Scientist: What is the target?

Colleague: A CDI immunity protein domain-containing protein from Myxococcaceae, possibly just one domain of it. The site is mostly helical, with hydrophobic side chains set among polar and charged ones.

Scientist: The target sequence is: MPRLSLVSDRDRLFPVQAFFNAINASEFVDTYRNLLNGIGYGFEGILSCEFPGSLDPWEERFDGVRFSIYEEEVIVDYSVFVRFALTWAQAHVKAWPEDKAELEAILKDLPGYLGL

The starting binder, a nanobody, is: DVQLVESGGGLVQPGGSLRLSCAASGRTFIILSMGWFRQAPGKAREFVVAISWDGSTKDAVSLEGRFTISRDNAKNTVYLQINSLRPEDTAVYYCASSLSLDDDDLSLPENYDYWGQGTLVTVSS

Computed backbone of the complex, before any changes:
Amino acid sequence: MPRLSLVSDRDRLFPVQAFFNAINASEFVDTYRNLLNGIGYGFEGILSCEFPGSLDPWEERFDGVRFSIYEEEVIVDYSVFVRFALTWAQAHVKAWPEDKAELEAILKDLPGYLGL
Amino acid sequence: DVQLVESGGGLVQPGGSLRLSCAASGRTFIILSMGWFRQAPGKAREFVVAISWDGSTKDAVSLEGRFTISRDNAKNTVYLQINSLRPEDTAVYYCASSLSLDDDDLSLPENYDYWGQGTLVTVSS
């Protein structure tokens, strides 16, 4: 399993790390609710997390979860997506313990369409 | 809700080995931390070994490394390998699961949400 540095820009998974690192603490729970239900999210055209269901009908389909930063992008499988999501959720709960119960509830409803 | 089913228990001779299985259903297995506990007749439930969702493991020091946990995410199954079996290992072995975003101590049974019904291991004396 690859290990990611929060400041590294050379890892194949850098777009994934950059995306999760950019989530505001105040928006963390709402962002997770969307992502874990397969709803894409983006930061003003710079960073994005996209799912096949969030594509326009004429866009090329892909399997997995697509992360992008500027022109750099990577498609990862759902197990990698979930691993990153859990890693950042744990870090968030250490700083914001009041969000623990809601984040755990979201994770318990993880949809099967994520291929898990 | 998570359902856990242990299997693989039975009668074994001292010095032997046994592999227990715990099949999980009802939730996505890869986000679960899993633990094994045991309870001998007349004794309190005792921590054996645990494996986190990230694959890291923790075992009871008093068991001297004779108990090894592993997980197979493709089969939604966790295993307990028991080596160099001794009569004092006779117990009902329980599988348990936890979904917690805290760094909870997996050696504590109160940190587990769901439990299996157990499988009996008997080591002949």

How should I read the results?

Colleague: Every structure and outcome here is a model's prediction, untested by experiment. Numbering runs sequentially along each chain, without an antibody scheme. Substitutions are always in the nanobody, and each variant is built on the current lead and compared with it.

Scientist: What happens with L99F, L101F and D103L in CDR3?

Colleague: That variant is a much poorer predicted binder. In the starting design, L99 rests against the target's L107 and K108, and D103 forms a salt bridge with target K94. L101 nestles among the target's A89, Q90, V93, L103, E104 and L107, with a backbone hydrogen bond to E104. The variant cannot be placed reliably. Crowding by the rings or loss of the charge pair could be responsible.

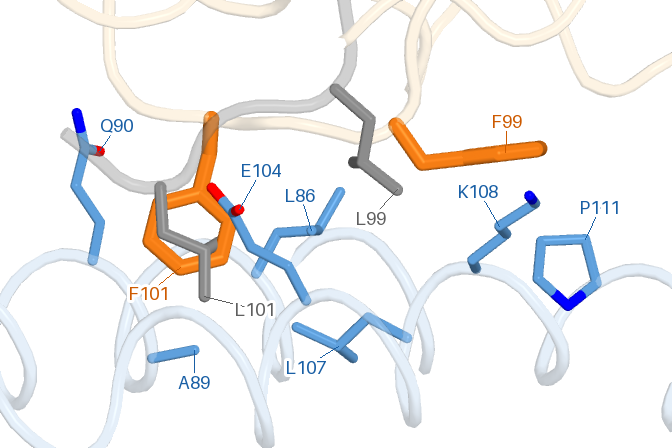
L101F and L99F near target L86, Q90, E104 and L107, with old side chains gray, new ones orange and target residues blue. These views use one predicted model apiece and draw its polar contacts as dashes; the text goes by what most predictions agree on, which may be fewer bonds.

Scientist: And I31W alone, in CDR1?

Colleague: The calculation disfavors it. I31 lies against the target's L86, and with tryptophan there the binding mode becomes uncertain. The large ring may be hard to accommodate in this version of the nanobody.

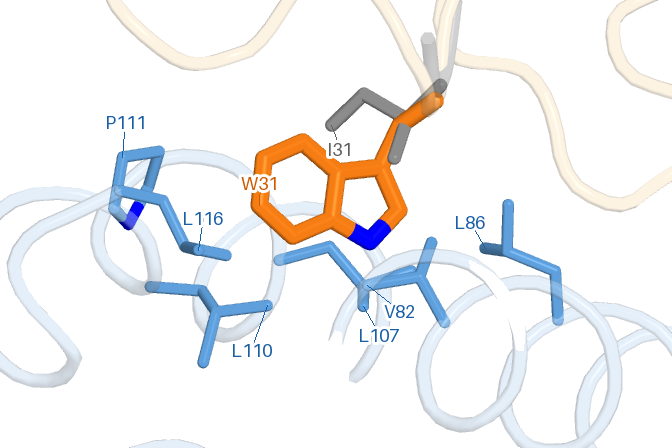
I31W beside target V82, L86, L107 and P111.

Scientist: What about I31F with D102N and D104T?

Colleague: It is strongly disfavored, with no dependable placement. Besides changing the contact with target L86, it removes the charge through which binder D102 pairs with target K100, and that of binder D104, which grazes the same lysine. Losing that attraction may hurt, but the phenylalanine could too.

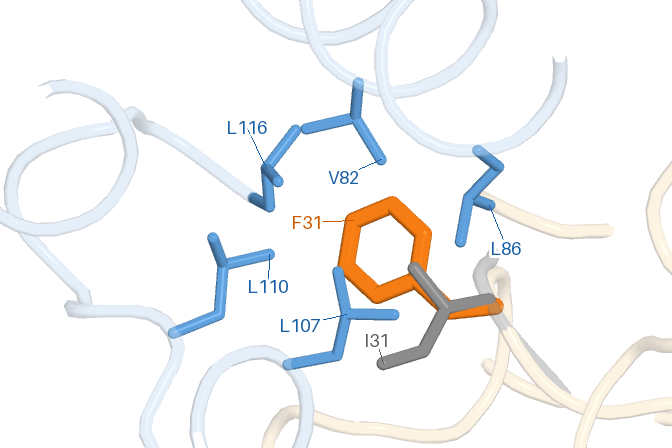
I31F near target V82, L86 and L107, with the variant laid onto the earlier design's pose.

Scientist: How do T28L, I31V and D54H fare together?

Colleague: They give a poorer predicted binder. T28 in CDR1 and D54 in CDR2 have no consistent contacts to lose, while valine offers target L86 less hydrophobic surface than isoleucine does. The variant's position is unresolved, so that explanation is only a guess.

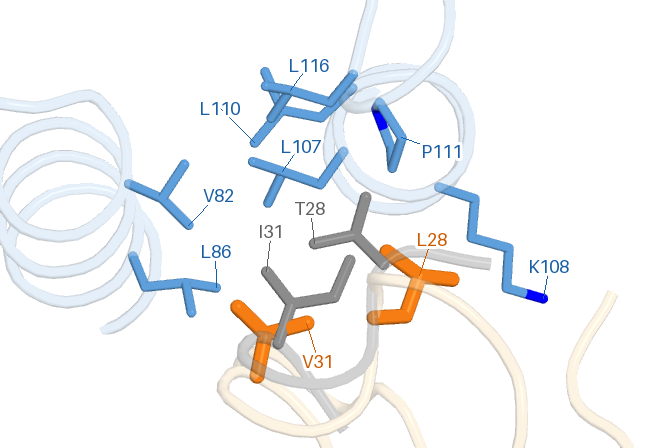
I31V and T28L near target V82, L86, P111 and L116.

Scientist: What does L101Y do by itself?

Colleague: Predicted binding is much poorer, and no clear binding mode survives. Leucine fits between the target's A89, V93, L103 and L107. I infer that tyrosine's longer, rigid ring and polar hydroxyl suit that pocket badly.

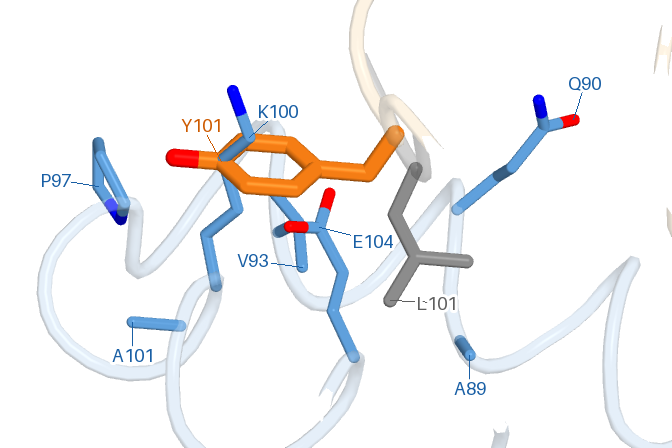
L101Y near target A89, Q90, V93 and E104, with the variant laid onto the earlier design's pose.

Scientist: And W53N, in CDR2?

Colleague: The calculation is about indifferent. Tryptophan covers the target's L86, T87 and Q90, whereas asparagine keeps only L86. Meanwhile, binder R27 gains contact with target L116, and binder D113 forms a salt bridge with target K108, which may offset the loss. The starting design remains the current lead.

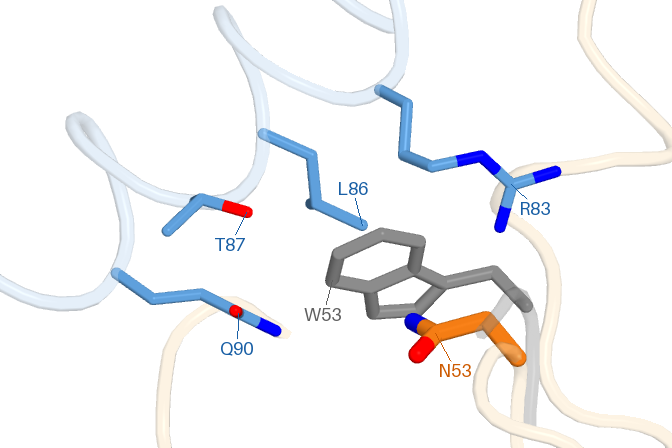
W53N beside target R83, L86, T87 and Q90.

Scientist: What about combining I31W, S98L and L99F?

Colleague: This is a better predicted binder and becomes the current lead. W31 keeps the contact with target L86 and adds V82. F99 retains the target's L107 and K108 and extends to L86 and E104. Position 98 has no stable target contact either way. Since I31W alone is disfavored, its effect seems to depend on its company. Perhaps the two aromatics fit together around L86, though S98L may contribute indirectly.

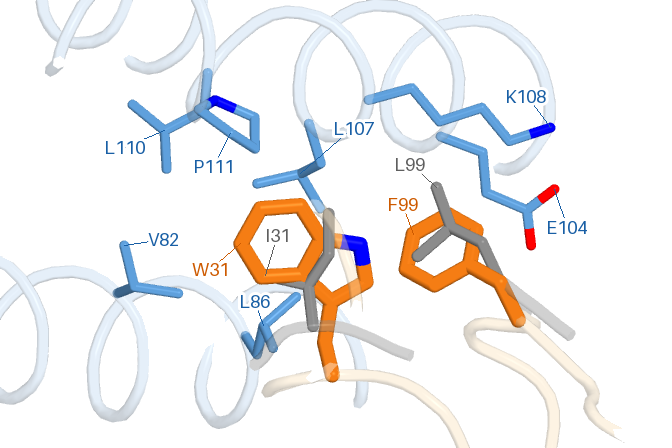
I31W and L99F around target V82, L86, E104, L107 and K108.

Scientist: On that background, what does L101A do?

Colleague: The calculation strongly disfavors it and cannot position the nanobody reliably. Alanine can still offer a backbone hydrogen bond to target E104, but its methyl group would leave much of leucine's pocket empty. Together with L101Y, this suggests the site needs a close match in size and shape.

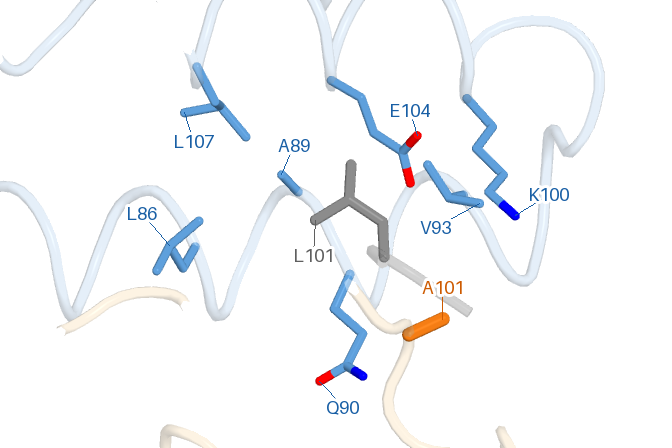
L101A near target A89, V93, E104 and L107, with the variant laid onto the earlier design's pose.

Scientist: How about W53V, F99H and S100W?

Colleague: A much poorer predicted binder results, with no trustworthy binding mode. Valine shrinks the side chain covering the target's L86, T87 and Q90, and histidine puts a polar ring against its L86 and L107. Tryptophan adds bulk where binder S100 only brushes target K100 and E104. Any of these could contribute.

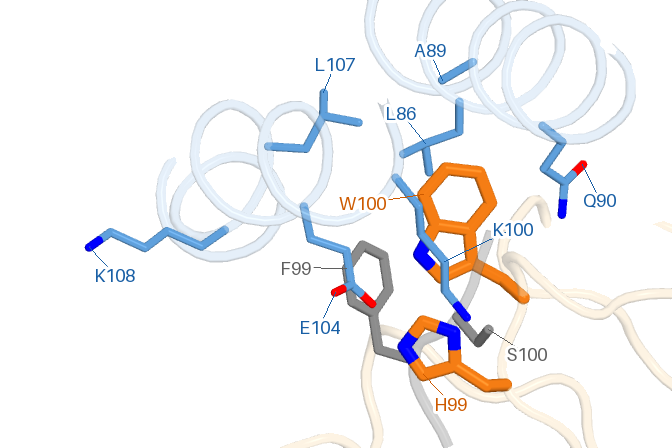
S100W and F99H near target L86, K100, E104 and L107.

Scientist: And S100G, L101M and D102Y?

Colleague: That combination is heavily disfavored, and its placement is uncertain. Glycine drops the serine's light contacts, methionine replaces the branched leucine with a flexible chain, and tyrosine cannot make D102's salt bridge to target K100. Their separate effects are unknown.

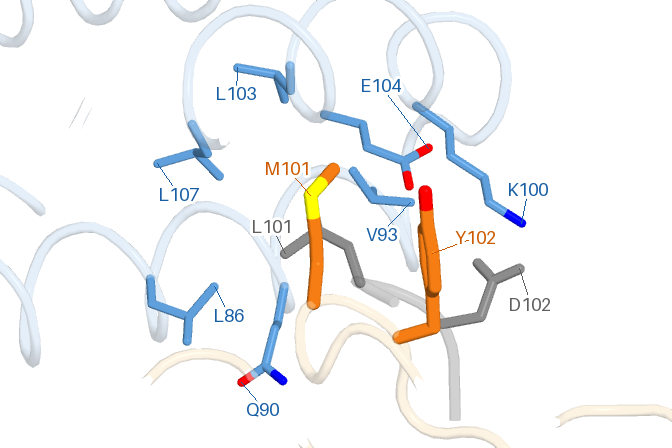
L101M and D102Y near target V93, K100, L103 and L107.

Scientist: What does L108G do, further along CDR3?

Colleague: It makes a much better predicted binder, which takes over as the current lead. Neither leucine nor glycine touches the target consistently, so the contacts don't explain the gain. Glycine permits backbone angles that other residues resist, and might help CDR3 present its contacting side chains.

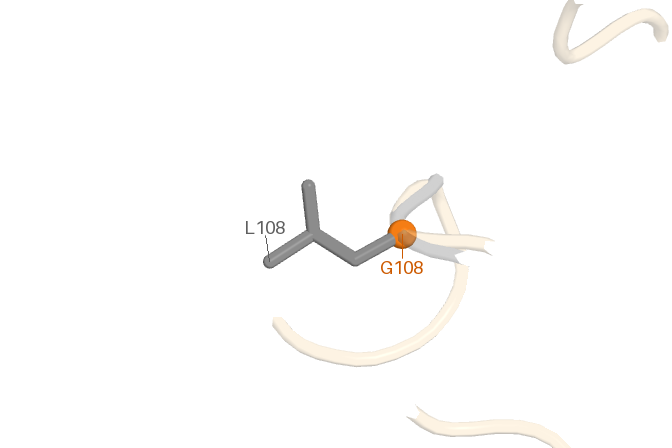
L108G, with the old binder laid onto the new pose and no target residue close enough to be drawn.

Scientist: What about I30D, S56G and D103A?

Colleague: The calculation favors them, and all three are carried forward. In the design they modify, I30 and S56 have no lasting target contact, and binder D103 only skims target Q90. None of the replacements makes a stable contact. However, binder W53 gains a hydrogen bond to target Q90, and binder D102 picks up its salt bridge to target K100 again. The benefit looks indirect and cannot be assigned to one substitution.

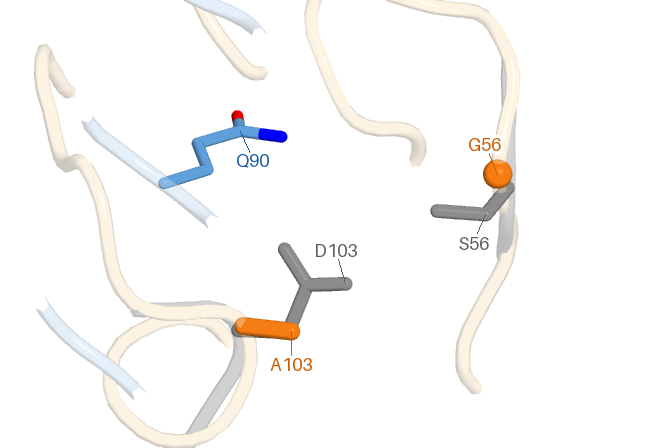
D103A and S56G, shown with target Q90.

Scientist: How do R27T, T28L and L101W compare?

Colleague: Predicted binding is far poorer, and the complex is no longer well defined. Binder R27 only brushes target G112, and T28 lightly meets target P111 and L116. L101 has much more to lose, so I suspect tryptophan overfills its pocket, though that substitution isn't isolated.

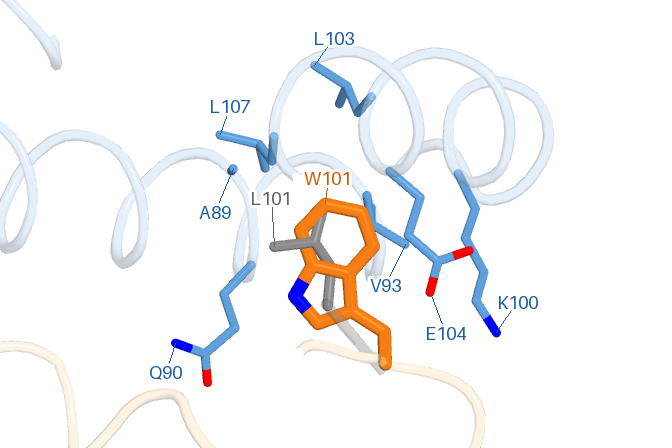
L101W among target A89, Q90, V93, L103 and L107.

Scientist: And R27M, L101T and D105T?

Colleague: The variant is strongly disfavored, with no reliable placement. R27 has only its marginal contact at stake, but threonine at 101 is small and polar for a largely hydrophobic pocket. D105T removes a salt bridge to target K100, along with a nearby like-charge pairing with target E104. Any relief from that repulsion seems to be outweighed.

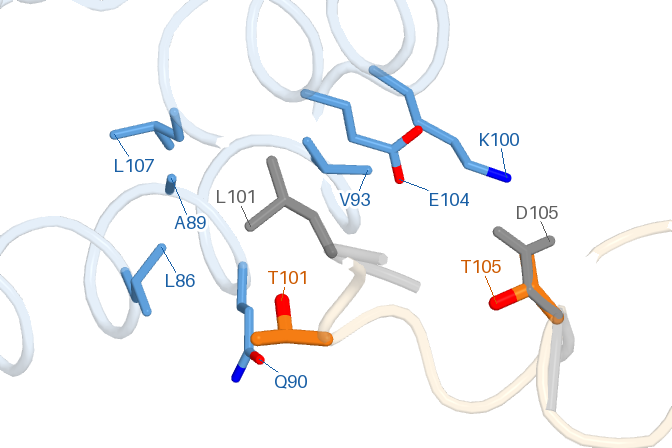
L101T and D105T near target V93, K100, E104 and L107, with the variant laid onto the earlier design's pose.

Scientist: What happens with R27Y, T28G and W53V?

Colleague: They yield a much poorer predicted binder. Y27 settles against target P111, which G28 just grazes. W53 covers the target's R83, L86 and Q90 and hydrogen-bonds to Q90, while valine loses that bond and only brushes L86 and Q90. That loss is a plausible cause, but the CDR1 substitutions may share the blame, particularly as W53N is tolerated in the starting design.

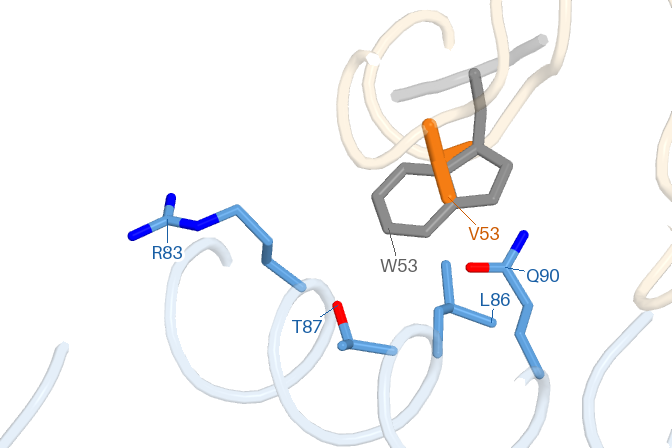
W53V beside target R83, L86, T87 and Q90.

Scientist: And T28V alone?

Colleague: Predicted binding is essentially unchanged, so the current lead stays. Threonine lightly touches target P111 and L116, while valine, with a methyl in place of the hydroxyl, sits more firmly against P111. That extra contact apparently adds little.

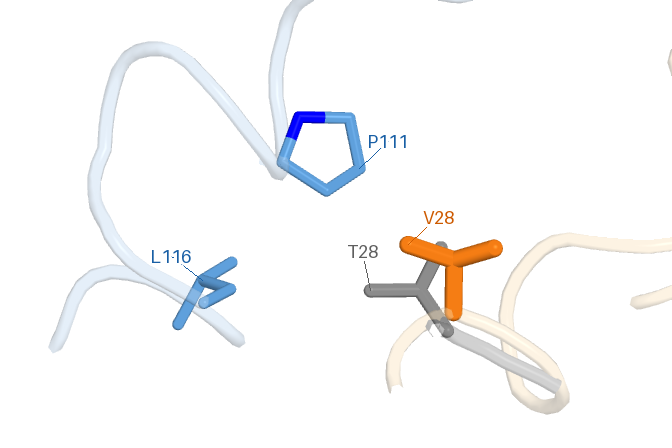
T28V beside target P111 and L116.

Scientist: Which design is best overall?

Colleague: The one carrying I30D, I31W, S56G, S98L, L99F, D103A and L108G. It is a far better predicted binder than the start, with a confidently modelled interface.

Its sequence is: DVQLVESGGGLVQPGGSLRLSCAASGRTFDWLSMGWFRQAPGKAREFVVAISWDGGTKDAVSLEGRFTISRDNAKNTVYLQINSLRPEDTAVYYCASLFSLDADDLSGPENYDYWGQGTLVTVSS

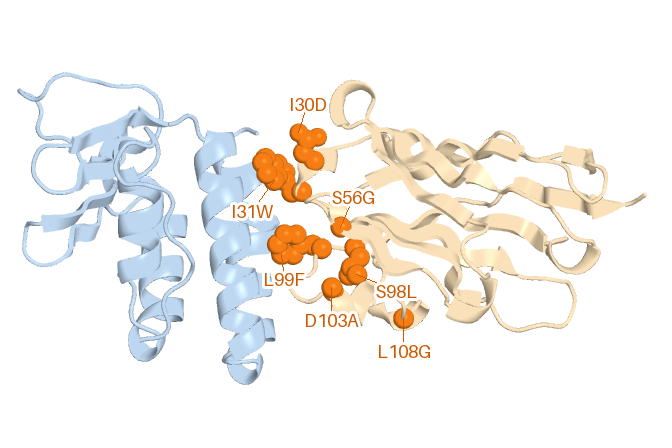
The whole final complex, with the target pale blue, the binder pale orange and side chains that differ from the start as orange spheres.

Scientist: So what does this target want from a binder?

Colleague: The predictions favor leucine at binder position 101, filling the pocket around the target's A89, V93, L103 and L107, with its backbone hydrogen-bonded to E104. They favor aromatics beside it: F99 over the target's L86, E104, L107 and K108, and W31 over its S79, V82, R83, P111 and L116. Those two succeed together, alongside L98. W53 covers the target's R83, L86 and Q90, although its importance may depend on the background.

On the polar side, the best design has binder S100 hydrogen-bonded to target E104, and acidic D102 and D105 paired with target K100. Away from the contacts, glycine at binder position 108 is strongly favored.

The predictions argue most against replacing L101: every variant that does so is disfavored, including tyrosine and alanine on their own. More tentatively, they argue against removing the charges facing target K100, adding bulk at binder position 100, or putting histidine at 99 or valine at 53, since those substitutions appear only in combinations.